A phenylalanine on one of the target's helices presents its ring to the binder, with a tryptophan and a tyrosine nearby and charged side chains around the rim. This site belongs to an AraC effector-binding domain-containing protein from Planctomycetia, and the binder is a 92-residue helical minibinder. All structures and outcomes here come from computational prediction, not measurement, and real binding may differ.

Target sequence: MNIEIVEEPIRFQLHGIEGVVENERYGEVGFRLMNEMWQVVKGAGIPTTGINHWVYLLGGRMFVGVELRSPQSLPTPDPIEPLEFELERYMKHVHVGPYQALPQKWAELKAELAGRSEVIGSPSLEVYGHHCAEPSKLETTILIGLRAKPA

Starting binder: SPREELAEALKDPGAMNFVLNLGMGMNFGFEDELTPEEQAQLQKVEKKIQKVMKENPDADDEEVFEAIMEALSEDEMEFLLDLYDRFFGVKR

Predicted complex (target, then binder):
């Protein structure tokens, strides 16, 4: 499997909602957070890029958010919170196809990283590509934060 | 009419997203809480949604959603709405 280790930092400035995941129900919790976020964002008329980011945090927490189209000089409405983070070093993989294959893809990527003696950091995330009616063409970018390698 | 009421309920943005993401293959994680009959019905409805999406590759989300609603029976729409309300019911 081809994976890309990227050493050039990438920064994310997201707005969305954090939640706790119980029993590894990431799909259920993520979808609930995503729906609530969109109801609030659309209800408030906040312009966004439309690109969903599912961010996996430590302690069984996750955050679902989007990038806004313009800088926010005023607070966003509750429960929308900002989340800023930087991945200084990370694995990048673009998955093409229906979302049902994503859990297996994550397992394969984690096994590949472990086989390379990479230490997984936090956070990791899925960036869902722009909408596409044909599921076989959906693109989901997986980014897994990595700890710095010892010199 | 019952069909029109169901279609209107499923136009709720959250419910619409549920339907579209079923077609995209999203794994929600609730399938093990369904009876075997519910699991079978979900698989049939998912296949219908996926077929409609495959037949409308250039449609935007709203266009493909309308096509999905045209393809589903009244019972299938009720089933989807019941599932959505059960697991994701909207806060007021």
């Amino acid at each position: 499997m081809n994976i890309e280790i990227v050493e050039e930092p990438i920064r994310f400035q997201l707005h969305g909602i954090e939640g706790v995941v119980e029993n590894e129900r990431y799909g259920e919790v993520g979808f609930r957070l995503m729906n609530e976020m969109w109801q609030v964002v659309k209800g408030a008329g906040i312009p966004t890029t439309g690109i969903n980011h599912w961010v996996y945090l430590l302690g069984g927490r996750m955050f679902v958010g989007v990038e806004l189209r313009s800088p926010q000089s005023l607070p966003t409405p509750d429960p929308i919170e900002p989340l800023e983070f930087e991945l200084e070093r990370y694995m990048k993989h673009v998955h093409v196809g229906p979302y049902q294959a994503l859990p297996q893809k994550w397992a394969e990527l984690k096994a590949e990283l472990a086989g390379r003696s990479e230490v997984i950091g936090s956070p990791s995330l899925e960036v869902y590509g722009h909408h596409c009616a044909e599921p076989s063409k959906l693109e989901t970018t997986i980014l897994i934060g990595l700890r710095a390698k010892p010199a | 009419s019952p069909r029109e009421e169901l279609a209107e309920a499923l136009k709720d943005p959250g419910a619409m997203n549920f339907v579209l993401n079923l077609g995209m293959g999203m794994n929600f994680g609730f399938e093990d809480e369904l009876t075997p009959e519910e699991q079978a019905q979900l698989q049939k409805v998912e296949k219908k949604i996926q077929k409609v999406m495959k037949e409308n590759p250039d449609a935007d989300d709203e266009e493909v959603f309308e096509a999905i609603m045209e393809a589903l029976s009244e019972d299938e729409m009720e089933f989807l709405l019941d599932l959505y309300d059960r697991f994701f019911g909207v806060k007021r």

The phenylalanine is the target's Phe31. At the start it is surrounded by the binder's Asn17, Phe18 and Asn21 from helix 2, Met26 and Phe28 from the following loop, and Phe88 from helix 5. That loop also reaches the target's Arg25, Glu28 and Gln100. Each trial applies one or more swaps to the working design, the best so far, and is judged against it.

The first trial, E33D+M53Y, is expected to reduce affinity. In the binder's loop, Asp33 keeps the salt bridge that Glu33 makes with the target's Arg25 but no longer lies against that side chain. On helix 3, Tyr53 retains methionine's contact with the target's Pro135 and adds Ala133. The extra contact brings no net benefit, and this trial alone cannot say which swap is responsible.

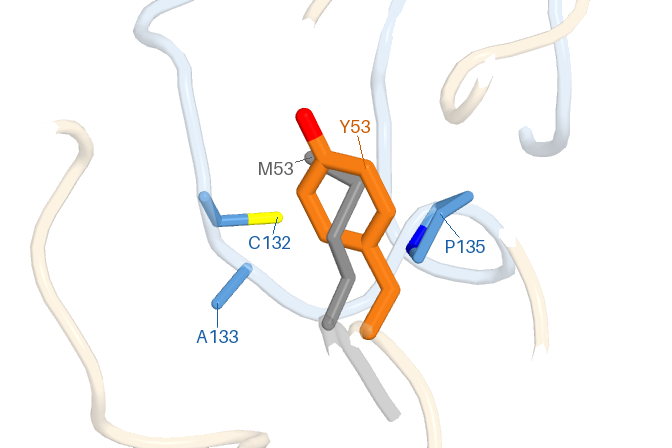
M53Y near the target's Cys132, Ala133 and Pro135, with the old side chain in gray, the new one in orange and target residues in blue. These views use one predicted model apiece and draw its polar contacts as dashes; some don't hold up in repeat predictions, and the text doesn't count them.

F28K is predicted to weaken binding sharply. The binder's Phe28 rests against the target's Phe31, while its backbone hydrogen-bonds to that of the target's Glu28. With lysine there, the binder cannot be placed reliably. A flexible, charged chain is probably a poor substitute for a ring beside another ring.

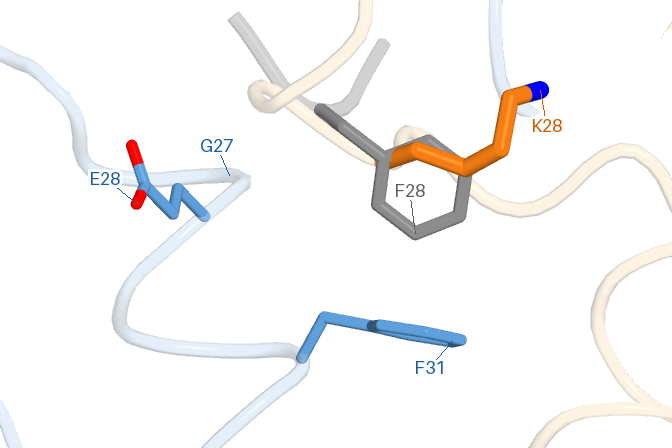
F28K with the target's Gly27, Glu28 and Phe31.

A large drop in affinity is expected from M26F+P57M+Y84M. The binder's Met26 lies among the target's Phe31, Trp54 and Tyr99, loop residue Pro57 meets the target's Glu134, and Tyr84 on helix 5 only grazes the site. The variant has no dependable bound arrangement. A rigid ring may not fit where methionine can bend between aromatics, though the other swaps could contribute.

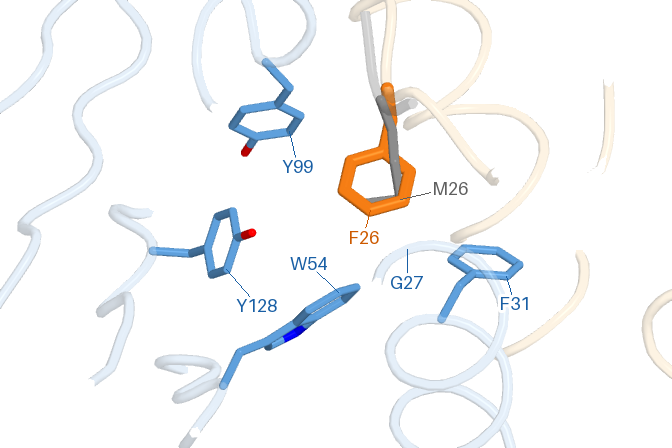
M26F among the target's Gly27, Phe31, Trp54, Tyr99 and Tyr128.

With G14P+M24S, binding is predicted to weaken greatly. Both positions are on the binder's helix 2. Pro14 loses glycine's backbone hydrogen bond to the target's Asn35. Ser24 keeps the backbone bond and contact with the target's Tyr99 and hydrogen-bonds to His131, but gives up methionine's contact with Leu138. The binder's Asn21 also slips off the target's Phe31, perhaps because proline distorts the helix.

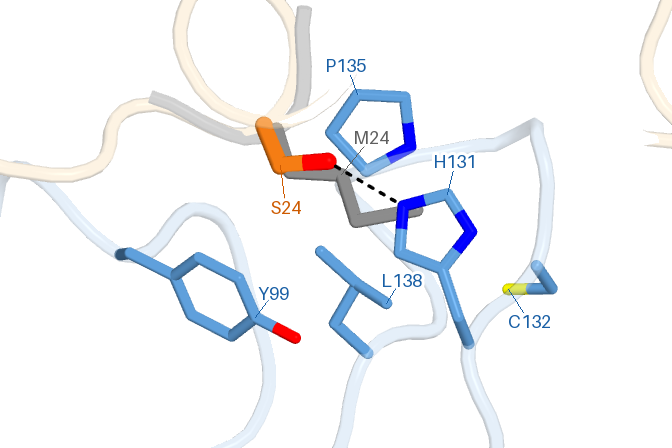
M24S with the target's Tyr99, His131, Cys132, Pro135 and Leu138.

N21M+F87Y is expected to enhance affinity, and the pair enters the working design. Where the binder's Asn21 meets only the target's Phe31, Met21 also reaches Tyr99, and a nonpolar chain plausibly suits these rings better than an amide. On helix 5, Tyr87 only brushes the target's Glu28 and Arg32, without Phe87's backbone hydrogen bond to the arginine. The binder's Met26 loses touch with the target's Phe31 and Trp54. Met21 looks the likelier source of the gain, but it is not tested alone.

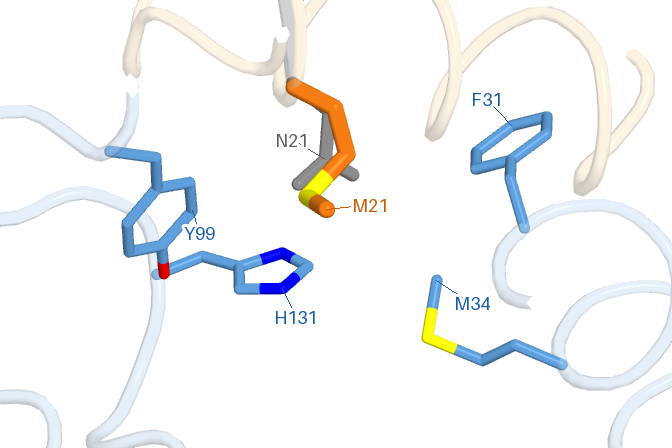
N21M beside the target's Phe31, Met34, Tyr99 and His131.

G29A is predicted to weaken binding severely. The binder's Gly29 offers a backbone hydrogen bond to the target's Arg25, and the alanine variant finds no trustworthy position on the target. The loop may need a conformation that favors glycine, or may lack room for even a methyl group.

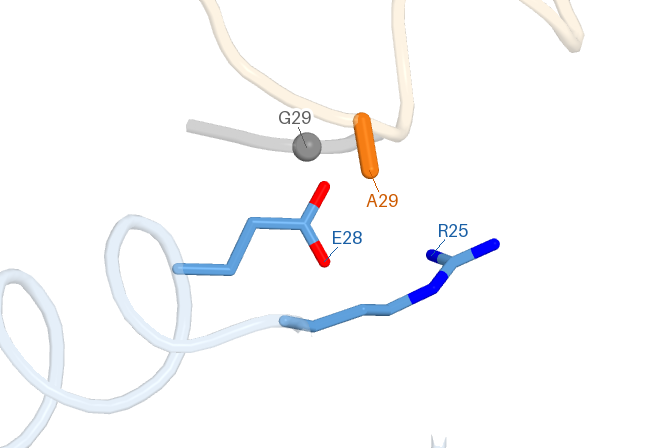
G29A near the target's Arg25 and Glu28.

Affinity is expected to fall steeply with F88I. The binder's Phe88 spreads across the target's Glu28, Phe31 and Arg32, whereas isoleucine leaves the complex uncertain. Being hydrophobic is apparently not enough here: a short, branched side chain probably cannot cover what the flat ring does.

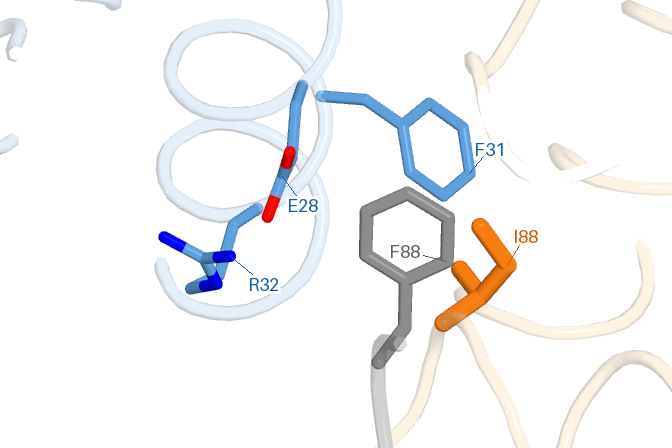
F88I with the target's Glu28, Phe31 and Arg32.

E33D, now on its own, is predicted to strengthen binding and is carried forward. The binder's Asp33 holds the salt bridge to the target's Arg25 with a shorter side chain, and its Met26 regains contact with the target's Trp54. The shorter acid may let the loop settle more comfortably. This points to M53Y as the liability in the first trial, although the working design has changed since then.

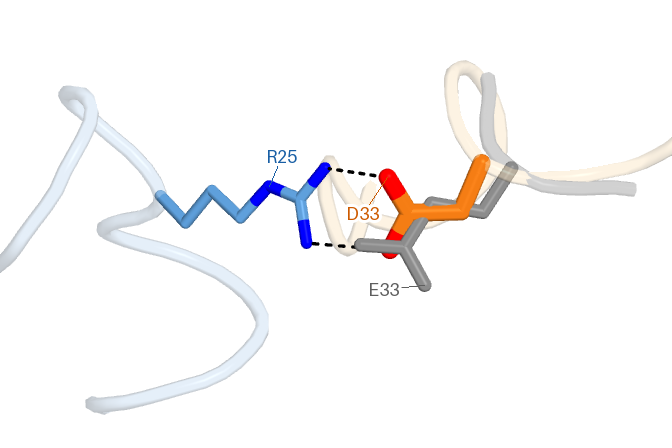
E33D and the target's Arg25.

G25A is expected to reduce affinity drastically. The binder's Gly25 begins the loop after helix 2 and shares a backbone hydrogen bond with the target's Gln100. With alanine, no credible bound position emerges. As at position 29, the likely explanation is a tight turn or a close approach that leaves little allowance for a side chain.

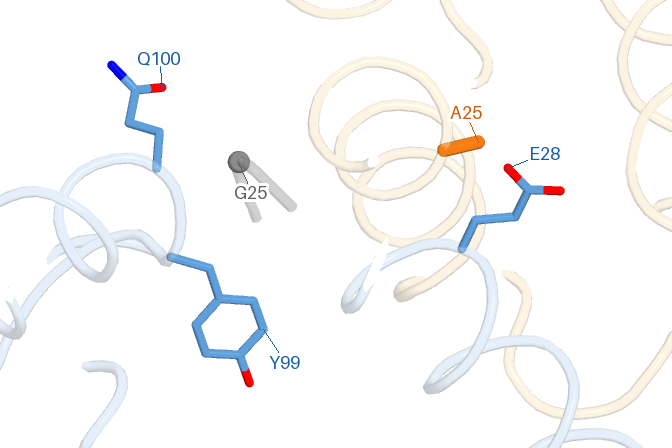
G25A, laid onto the earlier design's pose, with the target's Glu28, Tyr99 and Gln100.

For M24Y+G25S, the prediction is much weaker binding. The binder's Tyr24 keeps methionine's contacts with the target's Tyr99, His131 and Leu138, and adds Pro135 and a hydrogen bond to the backbone of Cys132. Its neighbor Ser25 preserves the backbone bond to the target's Gln100 and also leans against that residue. These richer contacts do not explain the loss. Given G25A, replacing the glycine is the natural suspect.

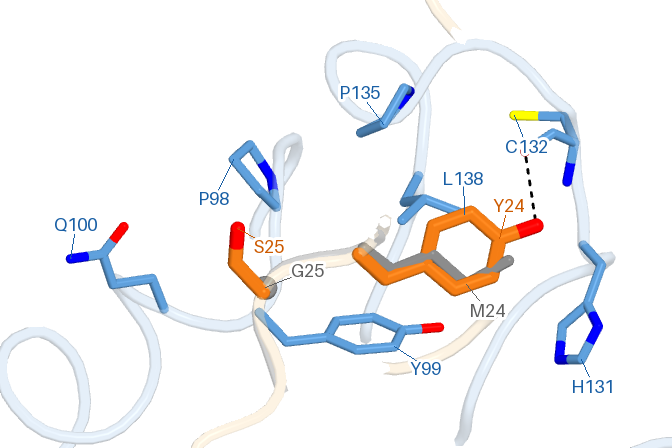
M24Y+G25S with the target's Pro98, Tyr99, Gln100, His131, Cys132, Pro135 and Leu138.

D61E is expected to leave affinity about the same, and the working design keeps aspartate. On the binder's helix 4, either acid touches and hydrogen-bonds to the target's His131, so length seems to matter little. A new hydrogen bond from the binder's Tyr84 to the target's Asn35 makes no evident difference.

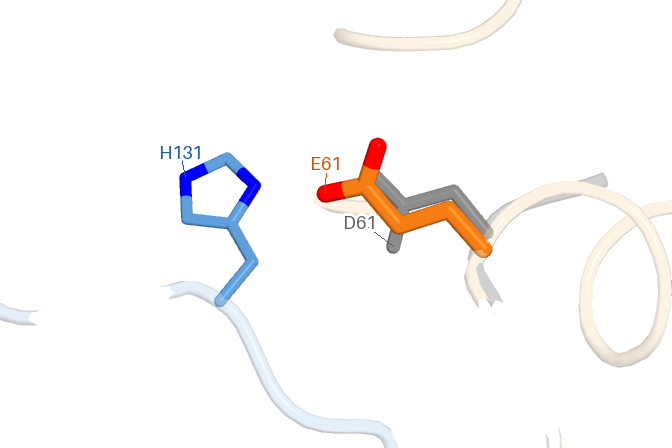
D61E beside the target's His131.

Binding is predicted to weaken markedly with D33Y+P57L. The binder's Tyr33 lies against the target's Arg25 but cannot form aspartate's salt bridge, and Gly29 loses its backbone bond to the same arginine. The binder's Leu57 meets the target's Glu134 just as proline does. The loosened hold on Arg25 is the most visible cause, though removing proline could also unsettle its loop.

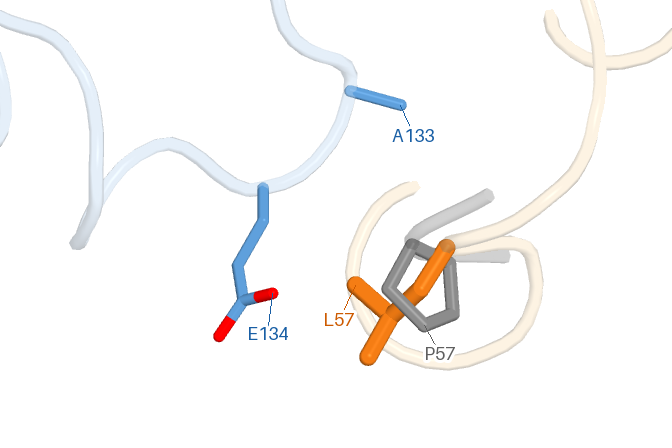
P57L near the target's Ala133 and Glu134.

M24Q+D32E+K54E is expected to enhance affinity, and all three swaps join the working design. The binder's Gln24 keeps the interactions with the target's Tyr99 and Leu138, trading contact with His131 for a hydrogen bond to the backbone of Cys132. In the binder's loop, Asp32 hardly reaches the target's Arg25, while the longer Glu32 lies along it and forms a salt bridge. Position 54 on helix 3 has no consistent target contact with either side chain. Elsewhere, the binder's Met21 gains the target's Met34, Tyr84 bonds to the target's Asn35, and Asp61 lets go of the target's His131. The new polar interactions are plausible contributors, but their shares cannot be separated.

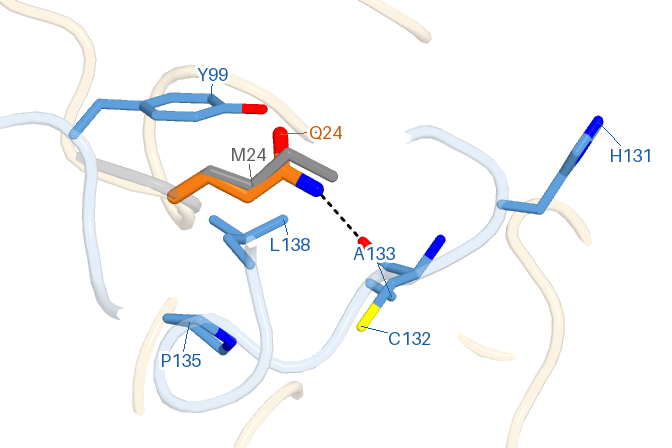
M24Q with the target's Tyr99, His131, Cys132, Ala133, Pro135 and Leu138.

M21N+E32D, which restores two starting residues, is predicted to weaken binding substantially. The binder's Asn21 still meets the target's Phe31 but not Met34, and Asp32 gives up the salt bridge to the target's Arg25. The binder's Met26 returns to the target's Phe31, while Val64 leaves the target's Ala133. The result supports keeping Met21 and Glu32 together, without showing which matters more.

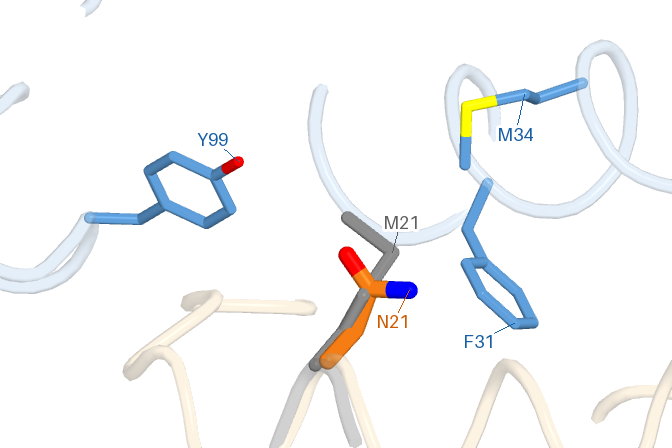
M21N beside the target's Phe31, Met34 and Tyr99.

F30V+D58G+Y84R is expected to reduce affinity heavily. The binder's Phe30 makes only glancing contact with the target, but loop residue Asp58 forms a salt bridge with the target's Lys137 and Tyr84 hydrogen-bonds to the target's Asn35. The variant cannot be positioned with any certainty. Glycine cannot supply that salt bridge, and the two lost rings may also support the binder's own fold.

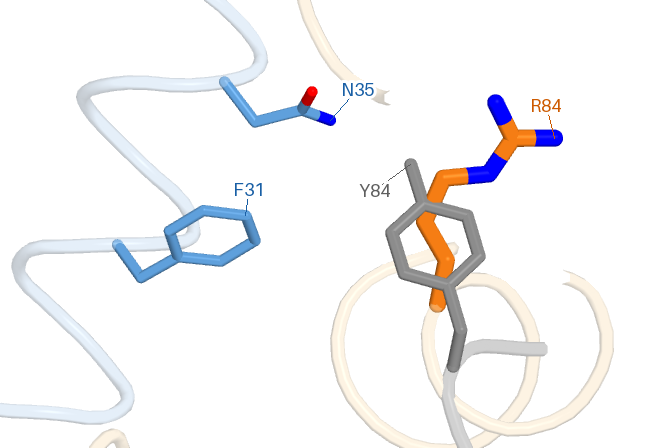
Y84R near the target's Phe31 and Asn35.

Far weaker binding is predicted for F18R+F28Y+E32D, and the way the variant would bind is unresolved. The swaps put a charge at the binder's position 18, where phenylalanine meets the target's Phe31, add a hydroxyl to the binder's Phe28, and shorten the acid that reaches the target's Arg25. Any of these could hurt, so tyrosine at position 28 cannot be judged separately.

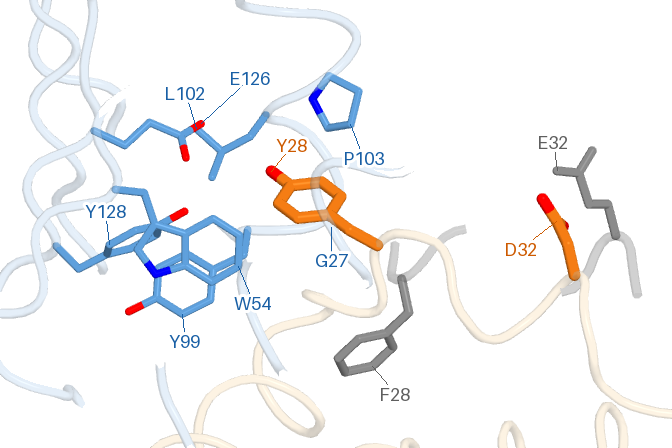
F28Y+E32D with the target's Gly27, Trp54, Tyr99, Leu102, Pro103, Glu126 and Tyr128.

With F28E+E54Q+F88H, affinity is expected to drop sharply, and no reliable complex is obtained. The binder's Phe28 and Phe88 both lie against the target's Glu28 and Phe31, and both give way to more polar side chains, one an acid that the target's glutamate could repel. The binder's position 54 has no steady partner to lose, so the missing phenylalanines are the likelier cause.

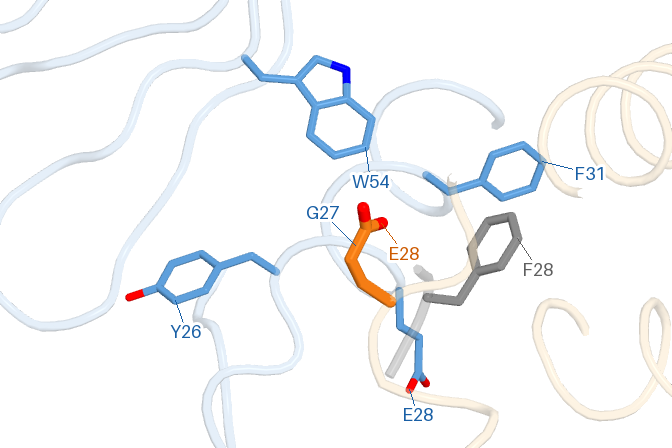
F28E, laid onto the earlier design's pose, with the target's Tyr26, Gly27, Glu28, Phe31 and Trp54.

F28I is predicted to weaken binding greatly. Isoleucine keeps the binder's position 28 nonpolar, yet the well-defined arrangement against the target's Glu28 and Phe31 is lost, as it is with lysine. The position appears to depend on phenylalanine's shape as well as its hydrophobicity.

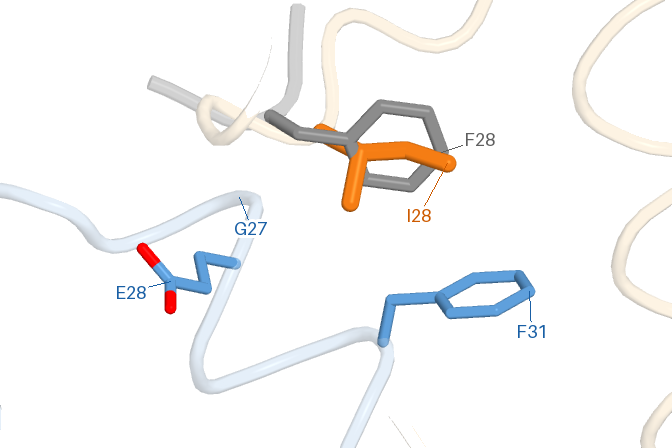
F28I with the target's Gly27, Glu28 and Phe31.

The best design overall carries N21M+M24Q+D32E+E33D+K54E+F87Y. It is predicted to bind far more strongly than the starting binder, and its interface is modelled with confidence.

Final binder: SPREELAEALKDPGAMNFVLMLGQGMNFGFEEDLTPEEQAQLQKVEKKIQKVMEENPDADDEEVFEAIMEALSEDEMEFLLDLYDRYFGVKR

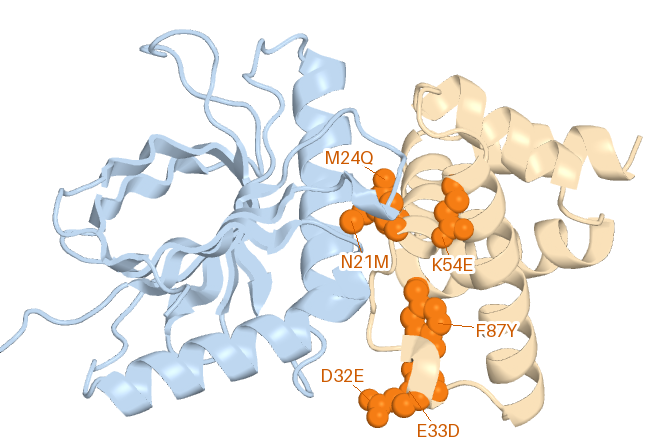
The whole final complex, with the target in pale blue, the binder in pale orange and the side chains that differ from the start as orange spheres.

The predictions favor a binder that encloses the target's Phe31 in largely nonpolar side chains. The binder's Phe28 and Phe88 have the firmest support, since replacing either alone is expected to reduce affinity greatly, even with isoleucine. Phe18 and Met21 add to that cover, and Met26 lies against the target's Trp54 and Tyr99, though the evidence for these comes from combined swaps.

The binder's loop is predicted to do best with glycine at positions 25 and 29, where its backbone bonds to the target's Gln100 and Arg25. That arginine favors acids of suitable length, glutamate at binder position 32 and aspartate at 33. At binder position 24, glutamine offers both contact with the target's Tyr99 and Leu138 and a hydrogen bond to the backbone of Cys132, while position 61 accepts either acid.

The changes to avoid, on these predictions, are adding side chains at the two loop glycines, putting aliphatic or charged residues in place of the binder's Phe28 or Phe88, and probably removing the acids that face the target's Arg25. Extra contacts, such as those made by tyrosine at binder position 24 or 53, are not by themselves a sign of stronger predicted binding.